# Design review: a minibinder against a peptidase A1 domain

The target is a peptidase A1 domain-containing protein from Agaricomycetes.

Target sequence: MTFKLGRVVRTVTVLGVLYASASDAAAPTLKVPLTSKLAPNFAGFYNSSAPLTNAALKVVTSVQTGDDQTFSDILIDTGSAILWVGGQEKYIPGNYTHEINQTFSVGYGTGGVSGTAYVDRVTIGTATVDSQIIGDANYTDGFTLVEPLNGIIGLGPVGSNYGEVSGFNTTPTFVQNLYTEGKISHMIFGIYITSLSESGIPEGTGEITFGGVDQSRLSGDITWLPQNEPLDFHWEFNASTLSWGDKLLVTGPIYSRTDTGVLPIAIPSEAFFDILDDVPGTNVDSSSALEGCLIFPSNATANSLPPLEIGIGNLNFSIPASSYIVPPTLYSALNITADNMTHTFIAPGGFGAFDLGQKFLENAYSAYDMENHMIGFALLA

Starting design: MTEEDRIKYRTKRFSDETDNLVNYFLERVAQLKSPEDIKIYTKVLIVLLRQIQKRKSDRIPGL

The two are predicted to dock like this:
């Protein structure tokens, strides 16, 4: 087990995994059953998981509150840290609900939500927290592009929710509560998002795994990187390289974040300009939901455009043109006027900086260690 | 980190990112030969400045 990398170890982990036989002040750990000759993968012990649906412009799952109330169209957002429901269907307090007489308010890049905070039992897939602070939305704004939106599951660092619930500095996230309630042994989650076909149709069902990673989704081991300081805001790390096909555009360290709540692949601005110059007739979107994204001329197609090659640690993630080209079936939802040009999800990022949104995460397994402050990546199986 | 430390860090980061972006843009624009290229580069700069401004003024990342 390699989870000691950030604080106590520069490490190479093992697997650990022999465990303390008696509880001490350390958190509970996963134990290999004595009746087995093979140590199972830690991800293989966790039955806490939920399906993820790639709904093209968002990645969603269902959330249950109390006994029976189910909310579909709940967006997963590694870029924020509040869980709220009630965006479409009104939340109904029940037998497991504790009124705390507090409010919540969250601002997002394009929108916001406010309402009443409660403590309730919350289930996401097979994972249940008995006492989760949740928001019940009284007001939402700015979510038109991702409607219907019933709520958001914030999976970001807990510090990013500072001041968002009245009466608290920060409030524990769902994964932290699973850990403190003894439902999982490690504050880790893994995210697998399916890609879309070229016609914009999801190819299967994704998965969030709580307490570990799903080894069946990996084409090798997770590469773990330390989270960049400050730890409070985002899942930030340093990437290694960016290439446009075989042309190396940027070498690291490249300041990076992942964010499941953001759609495009935002690349370092210097590389964005180099790509803009590389293909004659290339322009940028000025009027749609993808403002700033590259638009290639009509003769540039999935067959002729090179992949983006993104180096992270010792891994290389090849994002083919079929993944970064906008399918015409999405043009209406994105407010793109059909123009025979090749619209893309390639956005300008900051200087020397990635913002790796949904269109990247459809091509990589990502994992998030909240205890050791590490972010992990693997090639998909 | 305290709330004051969070504000100070974000302000410094915003200032550094803005300066780097503007300096890079000015160097690239000085090398451009056509008004059309300048218009395109200007669109990109505006998008980037809006993104940086949002991060400075908003403690809530994401969406």
């Amino acid at each position: 087990m390699t989870f000691k990398l950030g604080r106590v170890v520069r490490t190479v982990t093992v697997l650990g995994v022999l465990y303390a036989s008696a509880s001490d002040a350390a958190a509970p750990t996963l134990k290999v059953p004595l009746t087995s000759k093979l140590a199972p993968n830690f991800a293989g012990f966790y039955n806490s998981s939920a399906p993820l649906t790639n709904a093209a412009l968002k990645v969603v799952t269902s959330v249950q509150t109390g006994d029976d109330q189910t909310f579909s169209d709940i967006l997963i957002d590694t870029g924020s840290a509040i869980l709220w429901v009630g965006g479409q269907e009104k939340y109904i307090p029940g037998n497991y609900t504790h009124e705390i007489n507090q409010t919540f308010s969250v601002g997002y890049g394009t929108g916001g939500v406010s309402g009443t905070a409660y403590v309730d039992r919350v289930t996401i897939g097979t994972a249940t927290v008995d006492s989760q602070i949740i928001g019940d939305a009284n007001y939402t704004d700015g979510f038109t592009l991702v409607e219907p939106l019933n709520g958001i599951i914030g999976l970001g660092p807990v510090g990013s929710n500072y001041g968002e619930v009245s009466g608290f500095n920060t409030t524990p996230t769902f994964v932290q509560n699973l850990y403190t309630e003894g439902k999982i042994s490690h504050m880790i989650f893994g995210i697998y998002i399916t890609s879309l076909s070229e016609s914009g149709i999801p190819e299967g069902t994704g998965e969030i795994t709580f307490g570990g990673v799903d080894q069946s989704r990996l084409s090798g081991d997770i590469t773990w990187l330390p989270q960049n300081e400050p730890l409070d805001f985002h899942w930030e790390f340093n990437a290694s390289t960016l290439s446009w096909g075989d042309k190396l555009l940027v070498t690291g360290p490249i300041y990076s974040r992942t964010d499941t709540g953001v759609l495009p692949i935002a690349i370092p601005s210097e590389a964005f300009f180099d790509i803009l110059d590389d293909v004659p007739g290339t322009n940028v979107d000025s009027s749609s939901a993808l403002e700033g994204c590259l638009i290639f001329p009509s003769n540039a197609t999935a067959n002729s455009l090179p992949p983006l090659e993104i180096g992270i640690g010792n891994l290389n993630f090849s994002i083919p043109a079929s993944s970064y080209i906008v399918p015409p079936t999405l043009y209406s939802a994105l407010n793109i006027t059909a123009d025979n040009m090749t619209h893309t999800f390639i956005a300008p990022g900051g200087f020397g900086a990635f913002d790796l949104g949904q269109k990247f995460l459809e091509n990589a397994y990502s994992a998030y260690d909240m205890e050791n402050h590490m972010i992990g990546f693997a090639l998909l199986a | 980190m305290t709330e004051e430390d969070r504000i100070k860090y974000r302000t410094k980061r915003f200032s550094d990112e803005t300066d780097n972006l503007v300096n890079y843009f000015l160097e690239r624009v000085a090398q451009l030969k056509s008004p059309e290229d300048i218009k395109i580069y200007t669109k990109v700069l505006i998008v980037l400045l809006r993104q940086i401004q949002k991060r400075k003024s908003d403690r809530i990342p994401g969406l």

The 63-residue binder lays two helices against the target. Helix 1 runs from the target's Pro230 and Phe233, past Phe351, to a helix bearing Phe273, Asp274 and Asp277. Helix 2 returns across the target's Val284, Pro348 and Glu291, and the tail reaches its Tyr108 and Gly109. All structures and outcomes here are computed rather than measured.

Each candidate is compared with the baseline, the best design so far. Edited positions always belong to the binder.

## Beside the target's acidic helix

The first candidate changes aspartate 37 to arginine in helix 2, where the aspartate has no lasting target contact. The edit appears to improve predicted binding and is carried forward. Arg37 hydrogen-bonds to the backbone of the target's Leu276 and Thr282 and forms a salt bridge with Asp277. Its length and positive charge probably suit this acidic edge.

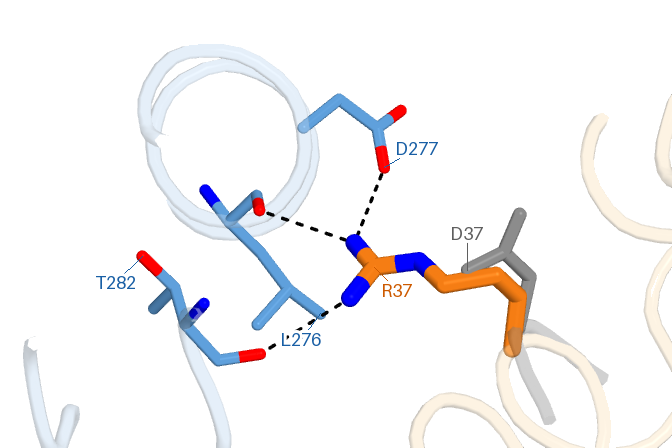
Aspartate 37 (gray) to arginine (orange), with the target's Leu276, Asp277 and Thr282 in blue. The close-ups each come from a single predicted structure, whose polar contacts are dashed; a bond that most other predictions lack is treated as absent in the text.

Next is arginine 28 to phenylalanine in helix 1. The arginine lies against the target's Phe273, hydrogen-bonds to its backbone, and pairs with Asp274 and Asp277. Against the baseline, this candidate is predicted to bind more weakly. The ring only grazes Phe273 and Asp277, apparently a poor exchange for those polar bonds.

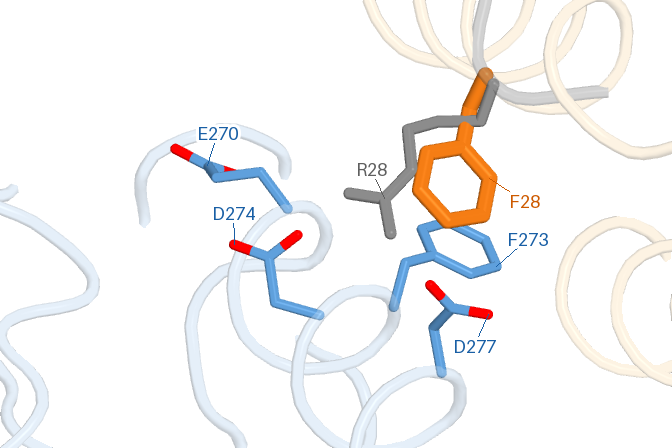
Arginine 28 to phenylalanine, with the target's Glu270, Phe273, Asp274 and Asp277.

## The binder's C-terminal end

Arginine 59 to tyrosine replaces a helix 2 residue that only brushes the target's Gly163. The prediction flags a possible lack of effect on affinity, and the baseline stands. Tyr59 finds no stable partner. The binder shifts, its Tyr9 gaining the target's Glu229 while its Arg6 and Tyr9 lose Phe233.

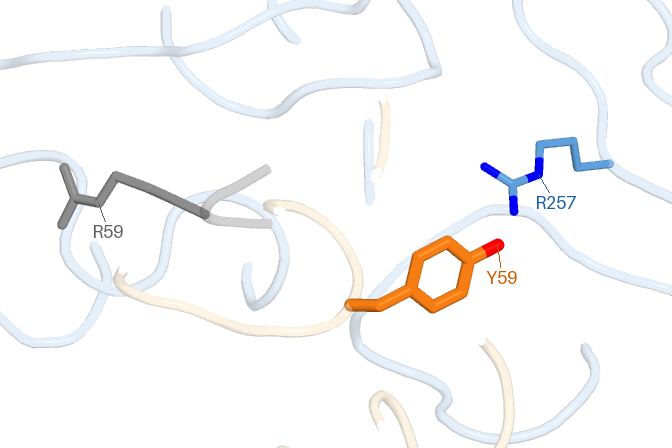
Arginine 59 to tyrosine near the target's Arg257, with the old binder overlaid on the new pose.

Glycine 62 to leucine adds a side chain where the tail lightly touches the target's His234. Given this edit, the binder is expected to bind no differently, so glycine stays. The leucine merely skims the target's Gly261, probably burying too little surface to matter.

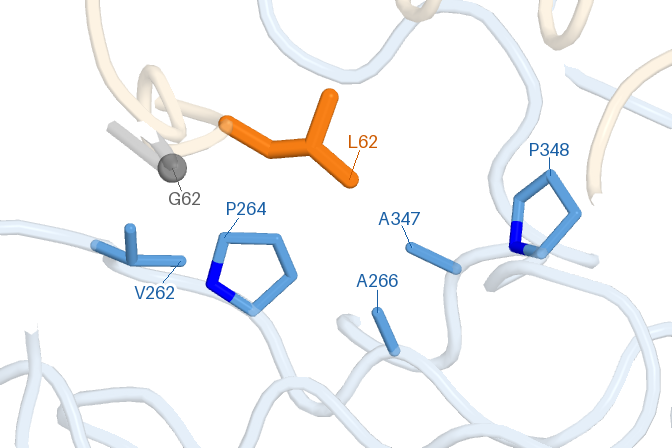
Glycine 62 to leucine near the target's Val262, Pro264 and Pro348, with the old binder overlaid on the new pose.

## Helix 1 at the target's Phe273

Arginine 28 to glutamate reverses the charge that pairs with the target's Asp274 and Asp277. This may render the binder less potent than the baseline, according to the prediction. Glu28 holds no steady contact, plausibly because the aspartates repel it, although the binder's Asp58 now meets the target's Tyr108.

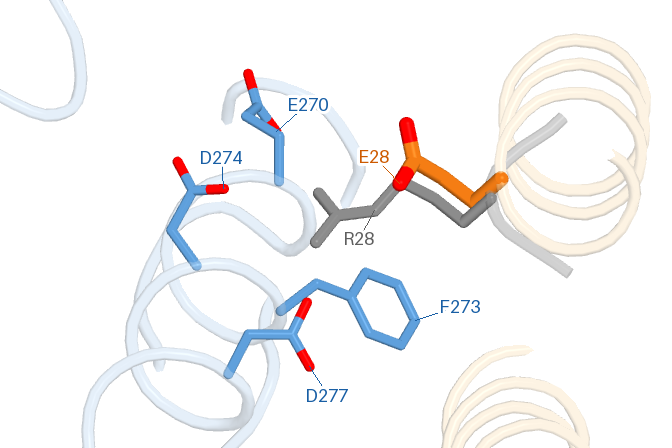
Arginine 28 to glutamate, with the target's Phe273, Asp274 and Asp277.

Arginine 28 to glycine removes that same salt-bridging side chain altogether. The edit appears to impair modelled binding, and Arg28 stays. Gly28 has no lasting contact, and the binder shifts, its Arg6 and Tyr9 leaving the target's Phe233. Aromatic, acidic and minimal replacements all fall short, suggesting that arginine's charge and reach matter here.

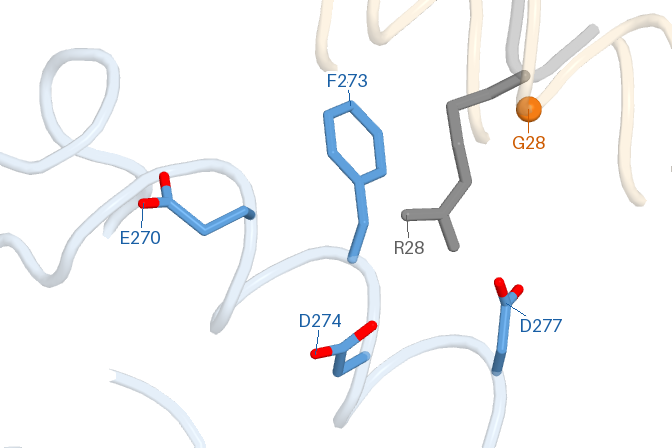
Arginine 28 to glycine, with the target's Phe273, Asp274 and Asp277.

Tyrosine 24 to phenylalanine takes the hydroxyl off a ring resting on the target's Glu270, Phe273 and Phe351. Candidate and baseline are predicted to bind about equally, so the edit is not kept. Phe24 touches the same residues despite a shift in pose, which suggests the hydroxyl adds little.

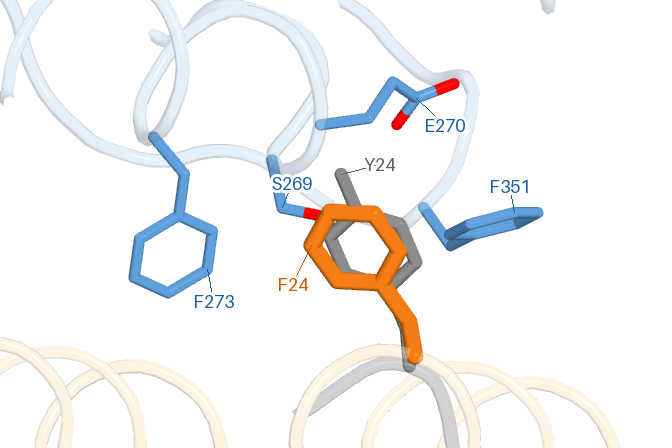
Tyrosine 24 to phenylalanine, with the target's Glu270, Phe273 and Phe351.

## Along helix 2

Arginine 50 to threonine shortens a residue that forms a salt bridge with the target's Glu291. The edit is flagged as possibly neutral for computed affinity, and arginine remains. Thr50 has no steady partner, so this bridge seems dispensable, perhaps because water competes for the charges.

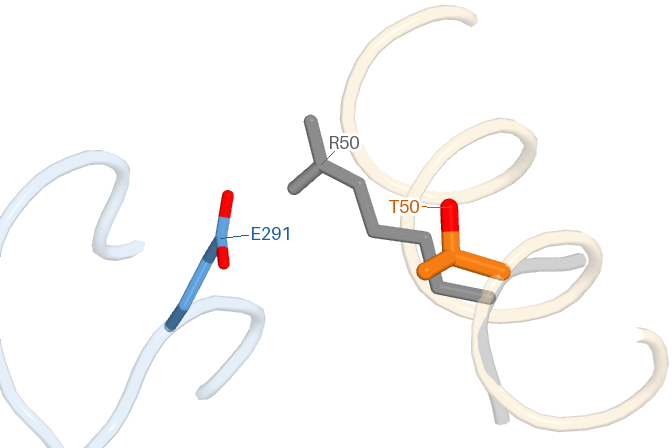
Arginine 50 to threonine, with the target's Glu291.

Leucine 48 to serine puts a small polar residue where leucine presses on the target's Pro348 and Gly349. With this edit the binder is expected to bind better, and it becomes the baseline. Ser48 hydrogen-bonds to the target's Ser269. The pose shifts, and the binder's Lys43 gains a salt bridge to the target's Glu291, while some packing elsewhere is lost. The smaller side chain may let the helix settle more favorably.

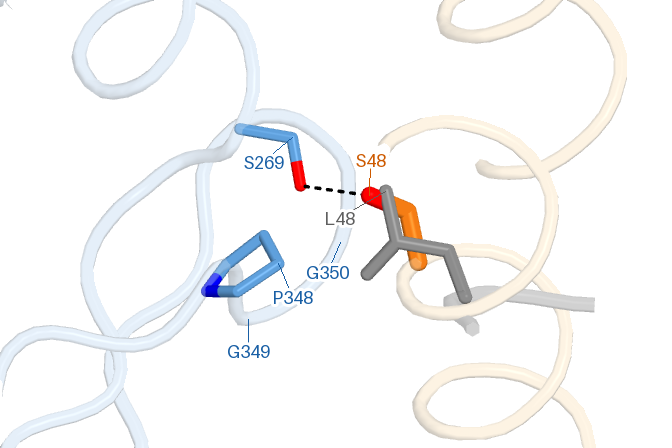
Leucine 48 to serine, with the target's Ser269, Pro348 and Gly349.

Arginine 59 to tyrosine returns on this baseline, where the arginine rests against the target's Ser160. The edit may make the binder more potent, as modelled, and is carried forward. Tyr59 nestles against the target's Phe233, His234 and Glu236, hydrogen-bonding to the last. The pose shifts again, and the binder's Glu17 engages the target's Phe351. Only Ser48 distinguishes this candidate from the earlier Tyr59 one, so it probably brings this site within the ring's reach.

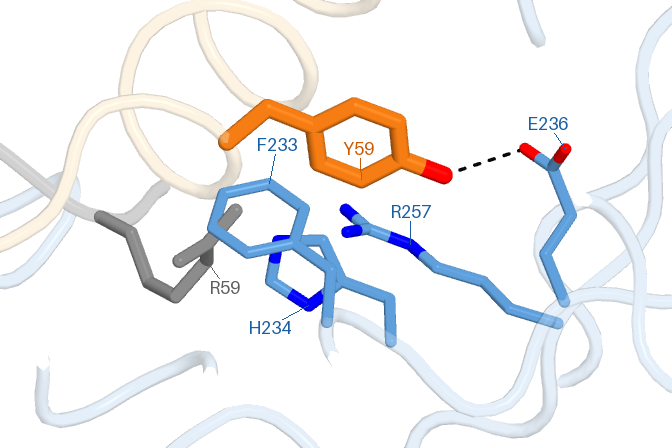
Arginine 59 to tyrosine near the target's Phe233, His234 and Glu236, with the old binder overlaid on the new pose.

## Along helix 1

One candidate combines arginine 10 to leucine with tyrosine 24 to aspartate. Arg10 leans on the target's Phe233, while Tyr24 contacts its Glu270, Phe273 and Phe351 and hydrogen-bonds to Asp274. Together the edits appear to improve predicted binding, and both are kept.

Leu10 meets the target's Pro230, a reasonable nonpolar match, and Asp24 retains only Phe351. The binder's Phe25 now reaches Phe273, and its Arg28 bonds to the backbone of Glu270, perhaps using room the tyrosine leaves. Neither edit is tested alone, so neither can take the credit.

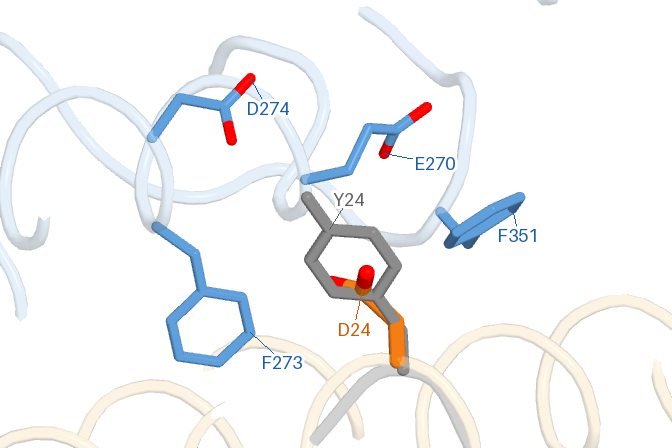
Tyrosine 24 to aspartate, with the target's Glu270, Phe273, Asp274 and Phe351.

## Helix 2 beside the target's strands

Glutamine 51 to histidine alters a residue lying against the target's Gly349. Candidate and baseline bind about the same in the prediction, so glutamine stays. His51 keeps that contact and hydrogen-bonds to the backbone of the target's Pro348, while the binder's Met1 loses Pro230. The contacts do not settle why the added bond brings no gain.

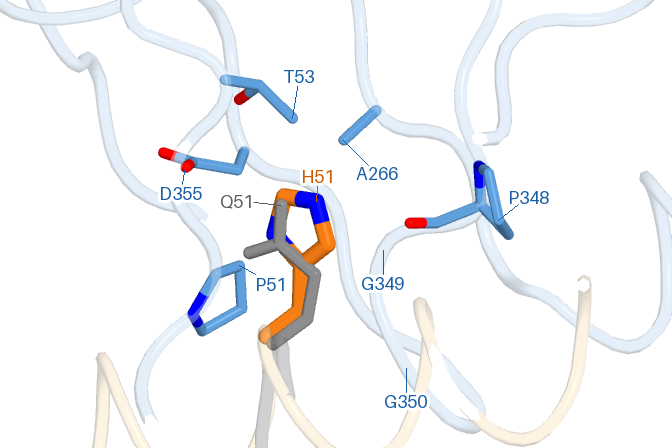
Glutamine 51 to histidine, with the target's Pro348, Gly349 and Gly350.

Isoleucine 40 to threonine changes a side chain touching the target's Asn283 and Val284. The flag here is for possibly unchanged predicted affinity, and the baseline stands. Thr40 keeps both contacts and hydrogen-bonds to Asn283, which may offset its smaller nonpolar surface.

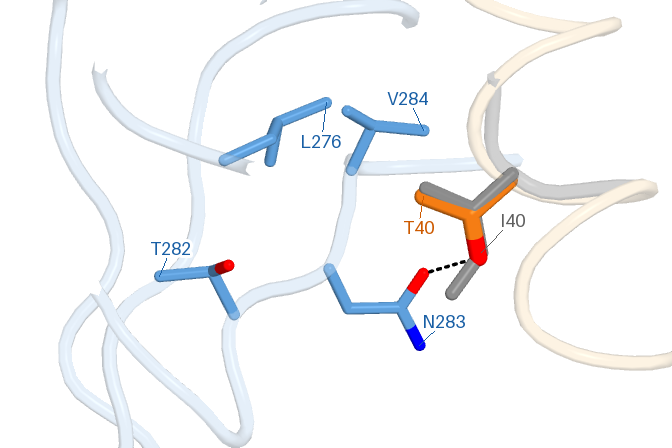
Isoleucine 40 to threonine, with the target's Asn283 and Val284.

## The whole interface

The best design carries Leu10, Asp24, Arg37, Ser48 and Tyr59, and ranks far above the start in predicted binding, with a confidently modelled interface.

Final design: MTEEDRIKYLTKRFSDETDNLVNDFLERVAQLKSPERIKIYTKVLIVSLRQIQKRKSDYIPGL

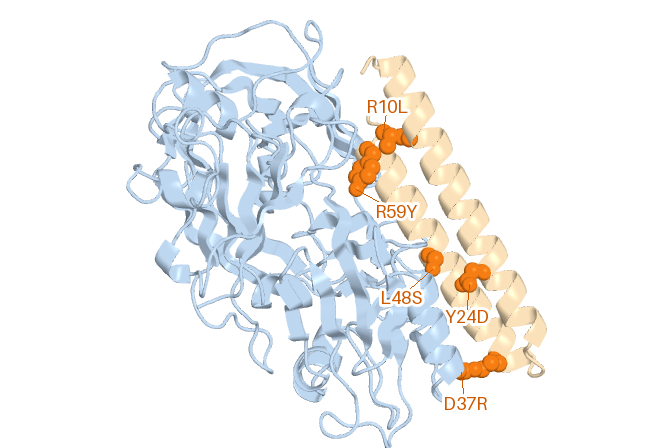
The final complex, with the target pale blue, the binder pale orange and side chains that differ from the start as orange spheres.

The predictions favor long, positive side chains at binder positions 28 and 37, beside the target's acidic helix, with the binder's Phe25, Tyr41 and Val44 covering the target's Phe273. They favor a small polar serine at 48 and, with it present, tyrosine at 59 against the target's His234 and Glu236. Leu10 and Asp24 are supported only as a pair.

Binder positions 40, 50, 51 and 62 tolerate the replacements tried but gain nothing from them. The edits to avoid are those that cost Arg28 its salt bridges, whether by an aromatic ring, an opposite charge or removal of the side chain.